The target is the HPt domain-containing protein from Hyphomonadaceae, and the binder is a 63-residue minibinder.

Target sequence: MTETFALLDREHLKAMTGGDNDLAVEVIEIFRHQAEIWSRMLDPHAEASQWADAAHTLKGASLGIGAILLASKCEKAEKAGRSETPPSVTAAAVMISDIKDALGETLEEVAQVLYEFTSSPPRRAS

Starting binder, the first incumbent: MSEEERRRRERIIRRLRKLLGFFIRILKRYEKEYGDDDSFFSSILDYIEEIMEIIIRRLRKLA

Predicted structure:
Amino acid sequence: MTETFALLDREHLKAMTGGDNDLAVEVIEIFRHQAEIWSRMLDPHAEASQWADAAHTLKGASLGIGAILLASKCEKAEKAGRSETPPSVTAAAVMISDIKDALGETLEEVAQVLYEFTSSPPRRAS
Amino acid sequence: MSEEERRRRERIIRRLRKLLGFFIRILKRYEKEYGDDDSFFSSILDYIEEIMEIIIRRLRKLA
């Protein structure tokens, strides 16, 4: 039985932004910008220290918005890349692919959150 | 300084104040939860450091 991590802890994001939708939009845009930068550094053919550093930083940005699944994938890659015997290029590519897949899912989830904050009409629950 | 410049600075300061508040809350949350776990807390500190550098660059452009 594998442990399942949430793509986005929405209660965390709401609490940390104080329910301020404009702040939440800005925080999410900062995350997207950081993810764009650091995902380009996730190259399994680069030095292990480089992609481990990128994973480390992307982990932090992920934790900032509550993207727990992405953070867990980044943690796994970071630990492997910092080990005494860094993984093969093939093993690194698998871990980096897992990060990029989780990132894609996370970006779709935050796009849905942005849509809800900016344009979604309220539905009354009675 | 011009009225236009003053209004622009006020908007930027308000955005930065809100963003700093967010990072203070993040720090408090994760220090309490992960303070003994150097892997996750270190990542949060490095993330905050990088965003602070972005803020500093934006403030320099105001000058």
């Amino acid at each position: 039985m594998t442990e399942t991590f949430a793509l986005l802890d929405r209660e965390h994001l709401k609490a940390m932004t104080g329910g301020d939708n404009d702040l939440a939009v800005e925080v999410i845009e900062i995350f997207r910008h950081q993810a764009e930068i650091w995902s380009r550094m996730l190259d399994p053919h680069a030095e292990a220290s480089q992609w481990a550093d990128a994973a480390h930083t992307l982990k932090g940005a992920s934790l900032g918005i509550g993207a727990i699944l992405l953070a867990s994938k980044c943690e796994k890659a970071e630990k492997a890349g910092r080990s005494e015997t860094p993984p093969s290029v093939t093993a690194a590519a698998v871990m980096i692919s897992d990060i990029k897949d989780a990132l894609g899912e996370t970006l779709e989830e935050v796009a849905q959150v942005l849509y809800e904050f900016t344009s979604s009409p309220p539905r009354r629950a009675s | 300084m011009s009225e236009e410049e003053r209004r622009r600075r006020e908007r930027i300061i308000r955005r930065l104040r809100k963003l700093l508040g967010f990072f203070i809350r993040i720090l408090k949350r994760y220090e309490k939860e992960y303070g003994d776990d150097d892997s996750f807390f270190s990542s949060i500190l490095d993330y905050i450091e990088e965003i602070m550098e972005i803020i500093i660059r934006r403030l320099r452009k105001l000058a």

Every structure and every binding outcome here is computed by a structure prediction model; no assay has measured any of it.

## Step 1: F22Q/R29Y

Suppose F22Q/R29Y goes into helix 1 of the binder. Would it be predicted to hold the target more firmly?

No, far less firmly by prediction, so the incumbent stays. Binder F22 packs on target M16, T17 and V27, while binder R29 hydrogen-bonds to target H12. With both replacements in, the model finds no placement it trusts, so no new contacts can be read. Q22 probably suits that largely greasy spot poorly, but the pair doesn't show how much Y29 contributes.

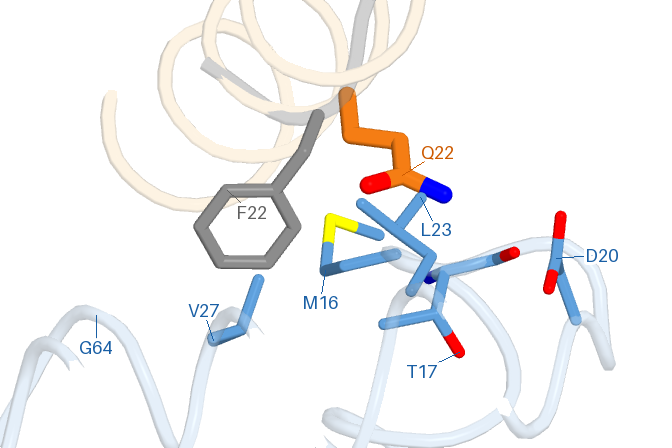
Binder F22Q near target M16, T17, D20, L23, V27 and G64, with the variant laid onto the earlier design's pose; the old side chain is gray, the new one orange and the target's residues blue. The close-ups each come from a single predicted structure, whose polar contacts are dashed; the discussion ignores those that don't recur across predictions.

## Step 2: S43A

True or false: with S43A, in helix 2, the binder is predicted to bind the target less well than the incumbent.

False; predicted binding is about the same, and the incumbent stays. The side chain of S43 hydrogen-bonds to target H56, including its backbone, and to K59. A43 has no hydroxyl and loses those bonds, yet it still packs on H56 and K59, and its own backbone hydrogen-bonds to H56. The likely lesson is that a small residue fits here, with or without the hydroxyl.

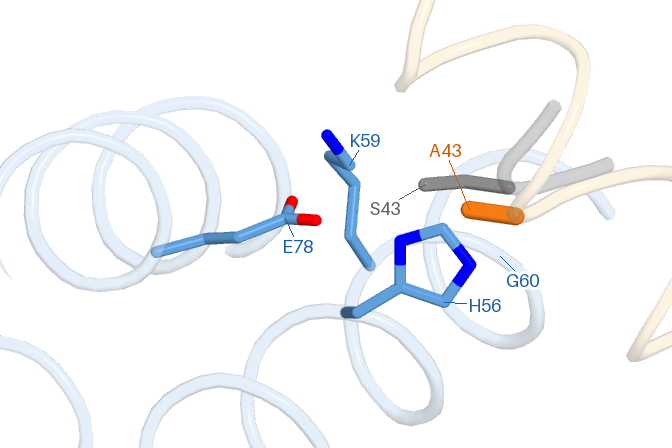
Binder S43A beside target H56, K59, G60 and E78.

## Step 3: I51D

I'm tempted to drop I51D, a helix 2 replacement, from the list. Would that mean missing a binder predicted to be better?

No, drop it; predicted binding falls sharply, and the incumbent stays. Binder I51 packs on target I30 and Q34. With D51 the model has no reliable pose to offer. Since this replacement stands alone, the loss belongs to it: a negative charge is probably a poor partner for the greasy side chain of I30.

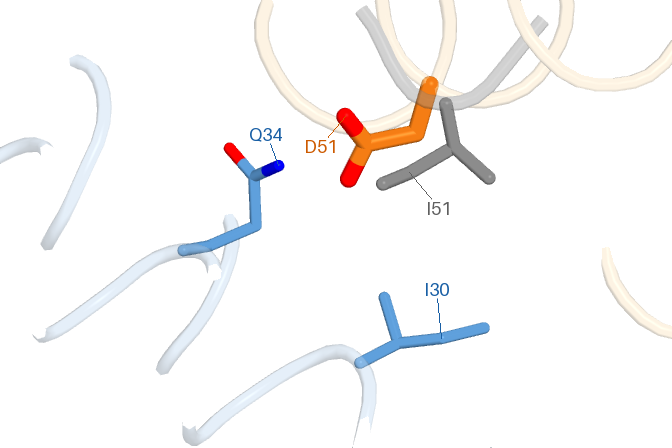
Binder I51D near target I30 and Q34, with the variant laid onto the earlier design's pose.

## Step 4: F22E/E50Y

What would you expect F22E/E50Y, one replacement in each helix, to do to the predicted strength of binding, if anything?

Weaken it, and by a large margin in the model; the incumbent stays. F22 again gives up its packing on target M16, T17 and V27, this time to a charged residue. E50 makes only slight contact with target Q34, W38 and T57. No dependable pose emerges. Charge at position 22 is a plausible culprit, though Y50 can't be cleared.

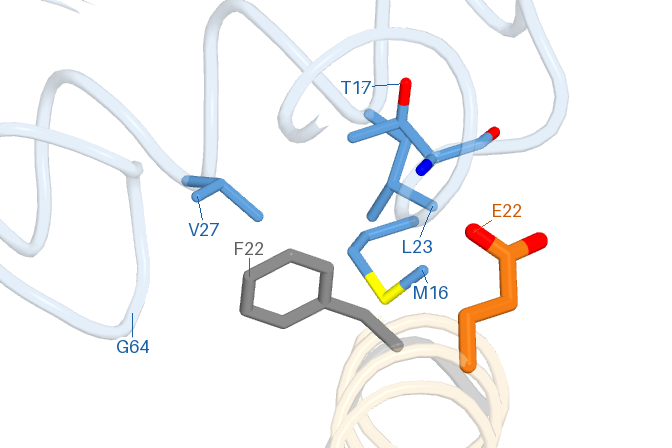
Binder F22E near target M16, T17, L23, V27 and G64, with the variant laid onto the earlier design's pose.

## Step 5: R15P

Had R15P been chosen, in helix 1, would the binder be expected to hold the target more firmly?

No, much less firmly by prediction, and the incumbent stays. Binder R15 forms a salt bridge with target E26. Proline has no charge to offer E26, and it tends to break helices, so either effect could explain why the model loses confidence in the complex. No other replacement shares the blame.

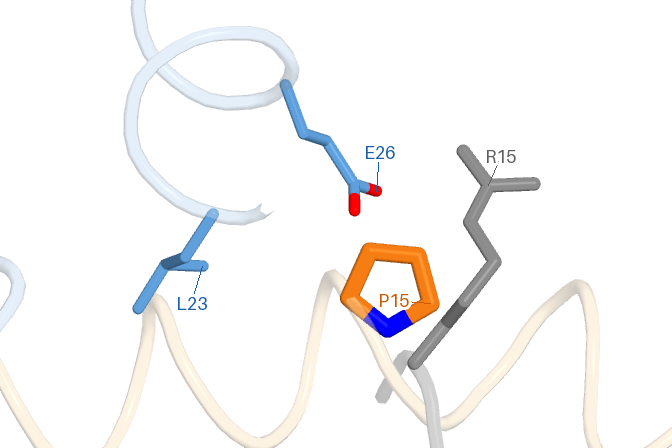
Binder R15P near target L23 and E26, with the variant laid onto the earlier design's pose.

## Step 6: Y30F/Y47I

True or false: with Y30F/Y47I, one replacement in each helix, the binder is predicted to bind less well than the incumbent.

True, it is predicted to bind less well, and the incumbent stays. F30 still packs on target H12 and L63, but without a hydroxyl it loses Y30's hydrogen bond to the backbone of L63. I47 packs on Q34 and A61, where Y47 packed on G60 and A61. Nearby, binder F40 loses its packing on K59 and E75, while D37 gains a salt bridge with K59. The lost hydrogen bond may matter, but the two replacements can't be separated.

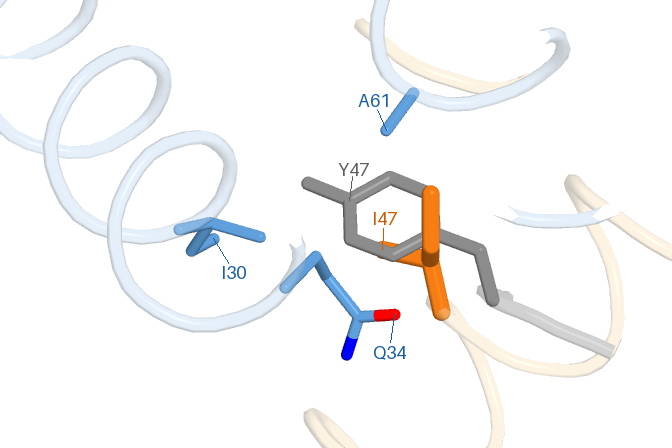
Binder Y47I near target I30, Q34 and A61, with the old binder laid onto the new pose.

## Step 7: I51V

I'm tempted to drop I51V from the list. Would that mean missing a binder predicted to be better?

Yes, keep it; it is predicted to bind better, and it becomes the incumbent. The contacts don't explain the gain: I51 packs on target I30 and Q34, whereas V51 only grazes I30. What can be said is that valine stays greasy while being slightly smaller, and that the site accepts this far better than the charge of D51.

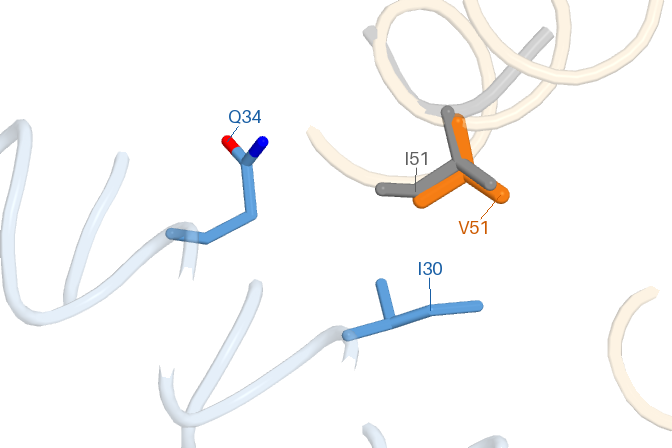
Binder I51V beside target I30 and Q34.

## Step 8: R25T/S43L

What would you expect R25T/S43L, again one replacement per helix, to do to predicted binding, if anything?

Weaken it greatly, according to the model; the incumbent, with V51, stays. Binder R25 packs on target M16 and hydrogen-bonds to its backbone. S43 bonds to H56 and K59 through its hydroxyl. The variant yields no pose worth reading. L43 is bulkier than serine or the tolerated alanine, which may count against it, but T25 also replaces a long, charged side chain, so the blame is shared.

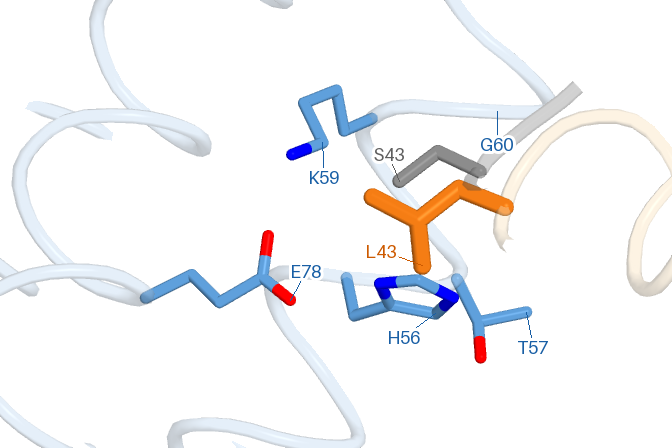
Binder S43L near target H56, T57, K59, G60 and E78, with the variant laid onto the earlier design's pose.

## Step 9: Y30P/D46E

Had Y30P/D46E been chosen, would the binder be expected to hold the target more firmly?

No, far less firmly by prediction, and the incumbent stays. In helix 1, Y30 packs on target H12 and L63 and bonds to the backbone of L63. In helix 2, D46 hydrogen-bonds to H56. Neither set of contacts can be traced in the variant, whose pose is too uncertain. Proline's habit of disrupting helices is the likelier problem, since D46E keeps the charge, but the pair leaves this unproven.

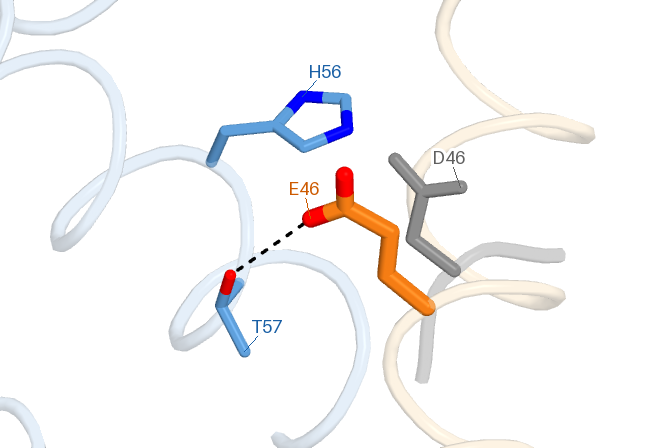
Binder D46E near target H56 and T57.

## Step 10: K18Y/S43N

True or false: with K18Y/S43N, the binder is predicted to bind less well than the incumbent.

True, and the predicted drop is large; the incumbent stays. In helix 1, K18 forms a salt bridge with target D20 and packs on L23. Y18 has no positive charge to give D20, which probably hurts. N43, in helix 2, replaces the serine that bonds to H56 and K59, and may add to the loss. With no trustworthy pose, their shares remain unknown.

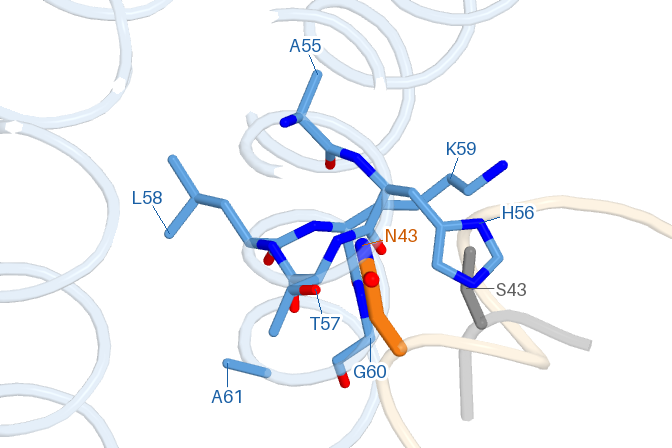
Binder S43N near target A55, H56, T57, L58, K59, G60 and A61, with the variant laid onto the earlier design's pose.

## Step 11: I26G/V51I

I'm tempted to drop I26G/V51I, which puts isoleucine back at position 51. Would that mean missing a binder predicted to be better?

No, drop it; predicted binding declines, and the incumbent stays. Binder I26, in helix 1, packs on target M16, and G26 has no side chain to do so, leaving only a faint touch on M16 and H12. I51 grazes I30 much as V51 does. Elsewhere, R29 gains a salt bridge with D9, but S39 loses its hydrogen bond to E75. The missing side chain at 26 is a likely cause, with I51 a possible contributor.

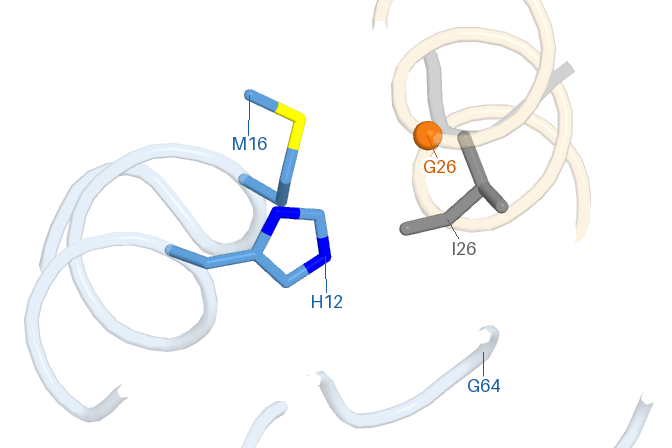
Binder I26G near target H12, M16 and G64.

## Step 12: S43K/D46F

What would you expect S43K/D46F, both in helix 2, to do to predicted binding, if anything?

Weaken it severely, the model says; the incumbent stays. K43 packs on target H56 and G60 but loses serine's hydrogen bonds and sits close to K59, another positive charge. F46 gives up D46's bond to H56 and packs on W38 and T57 instead. The repulsion between K43 and K59 probably hurts, though F46 may share the cost.

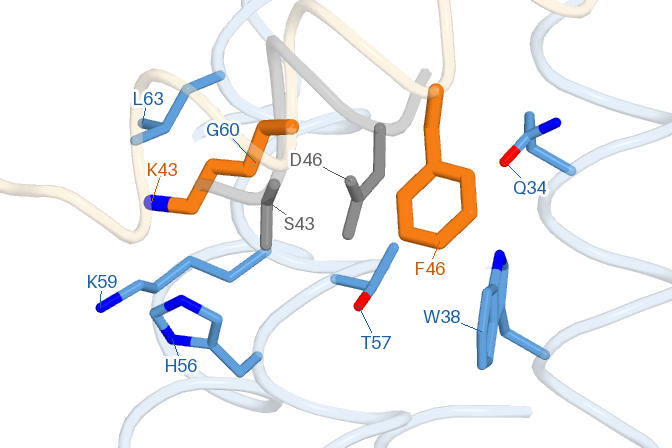
Binder S43K/D46F near target Q34, W38, H56, T57, K59, G60 and L63, with the old binder laid onto the new pose.

## Step 13: R29H/I44V

Had R29H/I44V been chosen, one replacement in each helix, would the binder be expected to hold the target more firmly?

Yes, more firmly by prediction, and the pair joins V51 in the new incumbent. H29 packs on target M16, whereas R29 packed on and hydrogen-bonded to H12. V44 keeps the packing on L63 that I44 had. Binder E50 now packs on W38, while R58 loses its salt bridge with E26. These gains and losses don't clearly account for the improvement, nor do they say which replacement brings it.

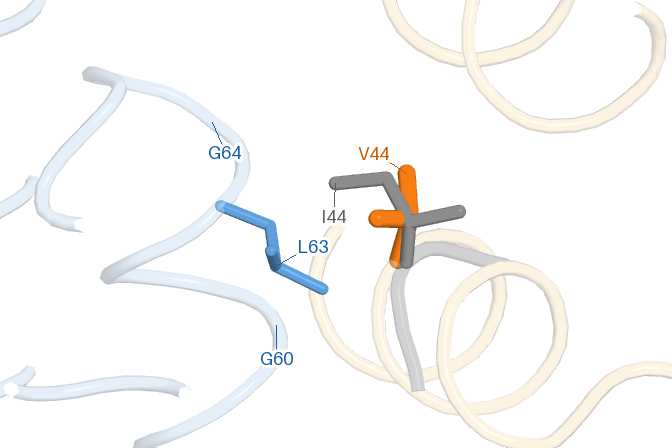
Binder I44V near target G60, L63 and G64.

## Step 14: E50L/I55Y

True or false: with E50L/I55Y, both in helix 2, the binder is predicted to bind less well than the incumbent.

False; the prediction is about even, and the incumbent stays. L50 packs on target Q34 instead of W38, and Y55 gains a hydrogen bond to E26 where I55 had no steady contact. Against that, binder I26 loses its packing on G64, and D37 comes close to E75, which is also negative. Small gains and losses may simply cancel.

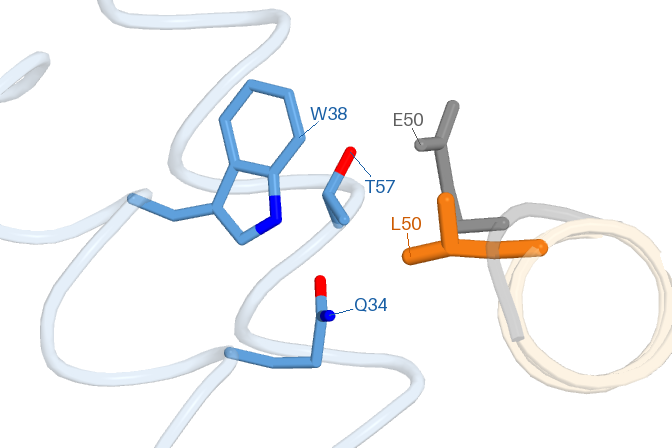
Binder E50L near target Q34, W38 and T57.

## Step 15: S43H/A63L

I'm tempted to drop S43H/A63L, the second of which falls at the binder's very end. Would that mean missing a binder predicted to be better?

No, drop it; predicted binding declines steeply, and the incumbent stays. H43 still packs on target H56 and K59 and hydrogen-bonds to H56 and E78. Yet binder F40 loses its packing on K59 and E75, and V44 loses L63. Histidine's bulk may disturb these neighbors. L63 of the binder, like A63, has no steady contact with the target, but its part isn't isolated.

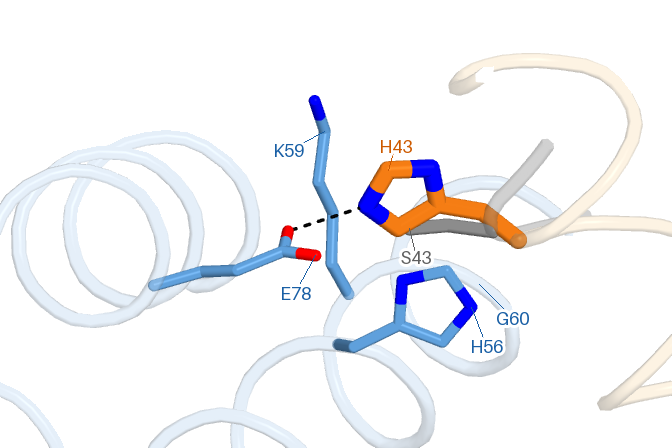
Binder S43H near target H56, K59, G60 and E78.

## Step 16: G21V/D38S

What would you expect G21V/D38S, one in helix 1 and one in the loop between the helices, to do to predicted binding, if anything?

Strengthen it, by the model's reckoning; both replacements are carried forward into the new incumbent. Neither position has steady contact with the target before or after, and the one listed change nearby is a loss, of binder L19's packing on E26. So the contacts don't explain the gain. Glycine is flexible, and V21 may steady the helix, but D38S could matter equally.

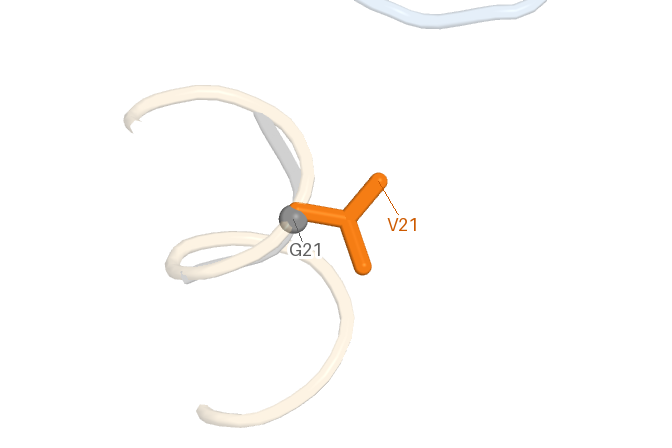
Binder G21V, with no target residue close enough to be drawn.

## Step 17: R25N/S43H

Had R25N/S43H been chosen, would the binder be expected to hold the target more firmly?

No, less firmly by prediction, and the incumbent stays. N25 still packs on target M16 and hydrogen-bonds to its backbone, as R25 does. H43 swaps serine's bond to K59 for one to E78, and binder D46 loses its packing on H56. The bulk of H43 is again a reasonable suspect, but the loss of R25's charge came along with it.

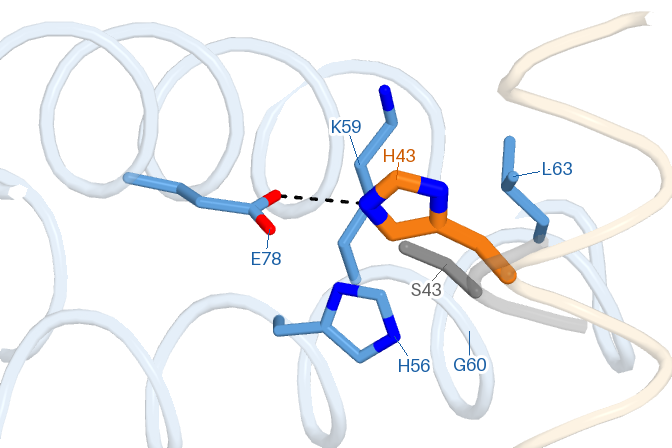
Binder S43H near target H56, K59, G60, L63 and E78.

## The best design

The last incumbent is the overall best, predicted to bind far better than the start. It carries G21V, R29H, D38S, I44V and I51V.

Final binder: MSEEERRRRERIIRRLRKLLVFFIRILKHYEKEYGDDSSFFSSVLDYIEEVMEIIIRRLRKLA

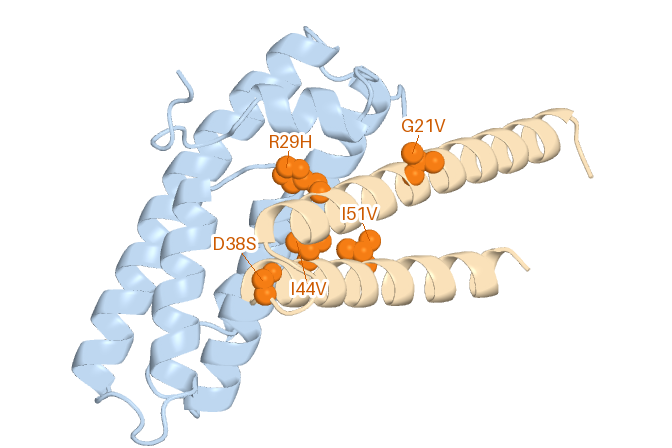
The whole final complex, with the target pale blue, the binder pale orange and the side chains that differ from the start shown as orange spheres.

## What this target wants from a binder

The predictions favor two helices that match the target's greasy patches and its charges. In helix 1, position 22 wants a large greasy side chain against M16, T17 and V27; both polar replacements there came with steep predicted losses, though each had a partner. I26 adds greasy packing on M16 and G64. R15 and K18 supply positive charge to E26 and D20, and R25 reaches the backbone of M16. Y30 offers both an aromatic ring and a hydrogen bond to L63.

In helix 2, position 43 wants something small. Serine and alanine are predicted to do equally well, while every larger residue tried came in a pair that lost ground. Position 51 wants a modest greasy side chain, with valine predicted better than isoleucine and aspartate far worse. V44 packs on L63, F40 on K59, L63 and E75, and Y47 along I30, Q34, G60 and A61. D46 pairs with H56, and both replacements tried there sat in losing pairs. Position 50 seems more forgiving, since leucine in place of glutamate came at no clear predicted cost.

Avoid proline within helix 1, negative charge facing I30, and positive charge beside K59. Keep some room for surprise, too: G21V/D38S improved the prediction without steady contact with the target, so positions away from the interface also deserve a trial.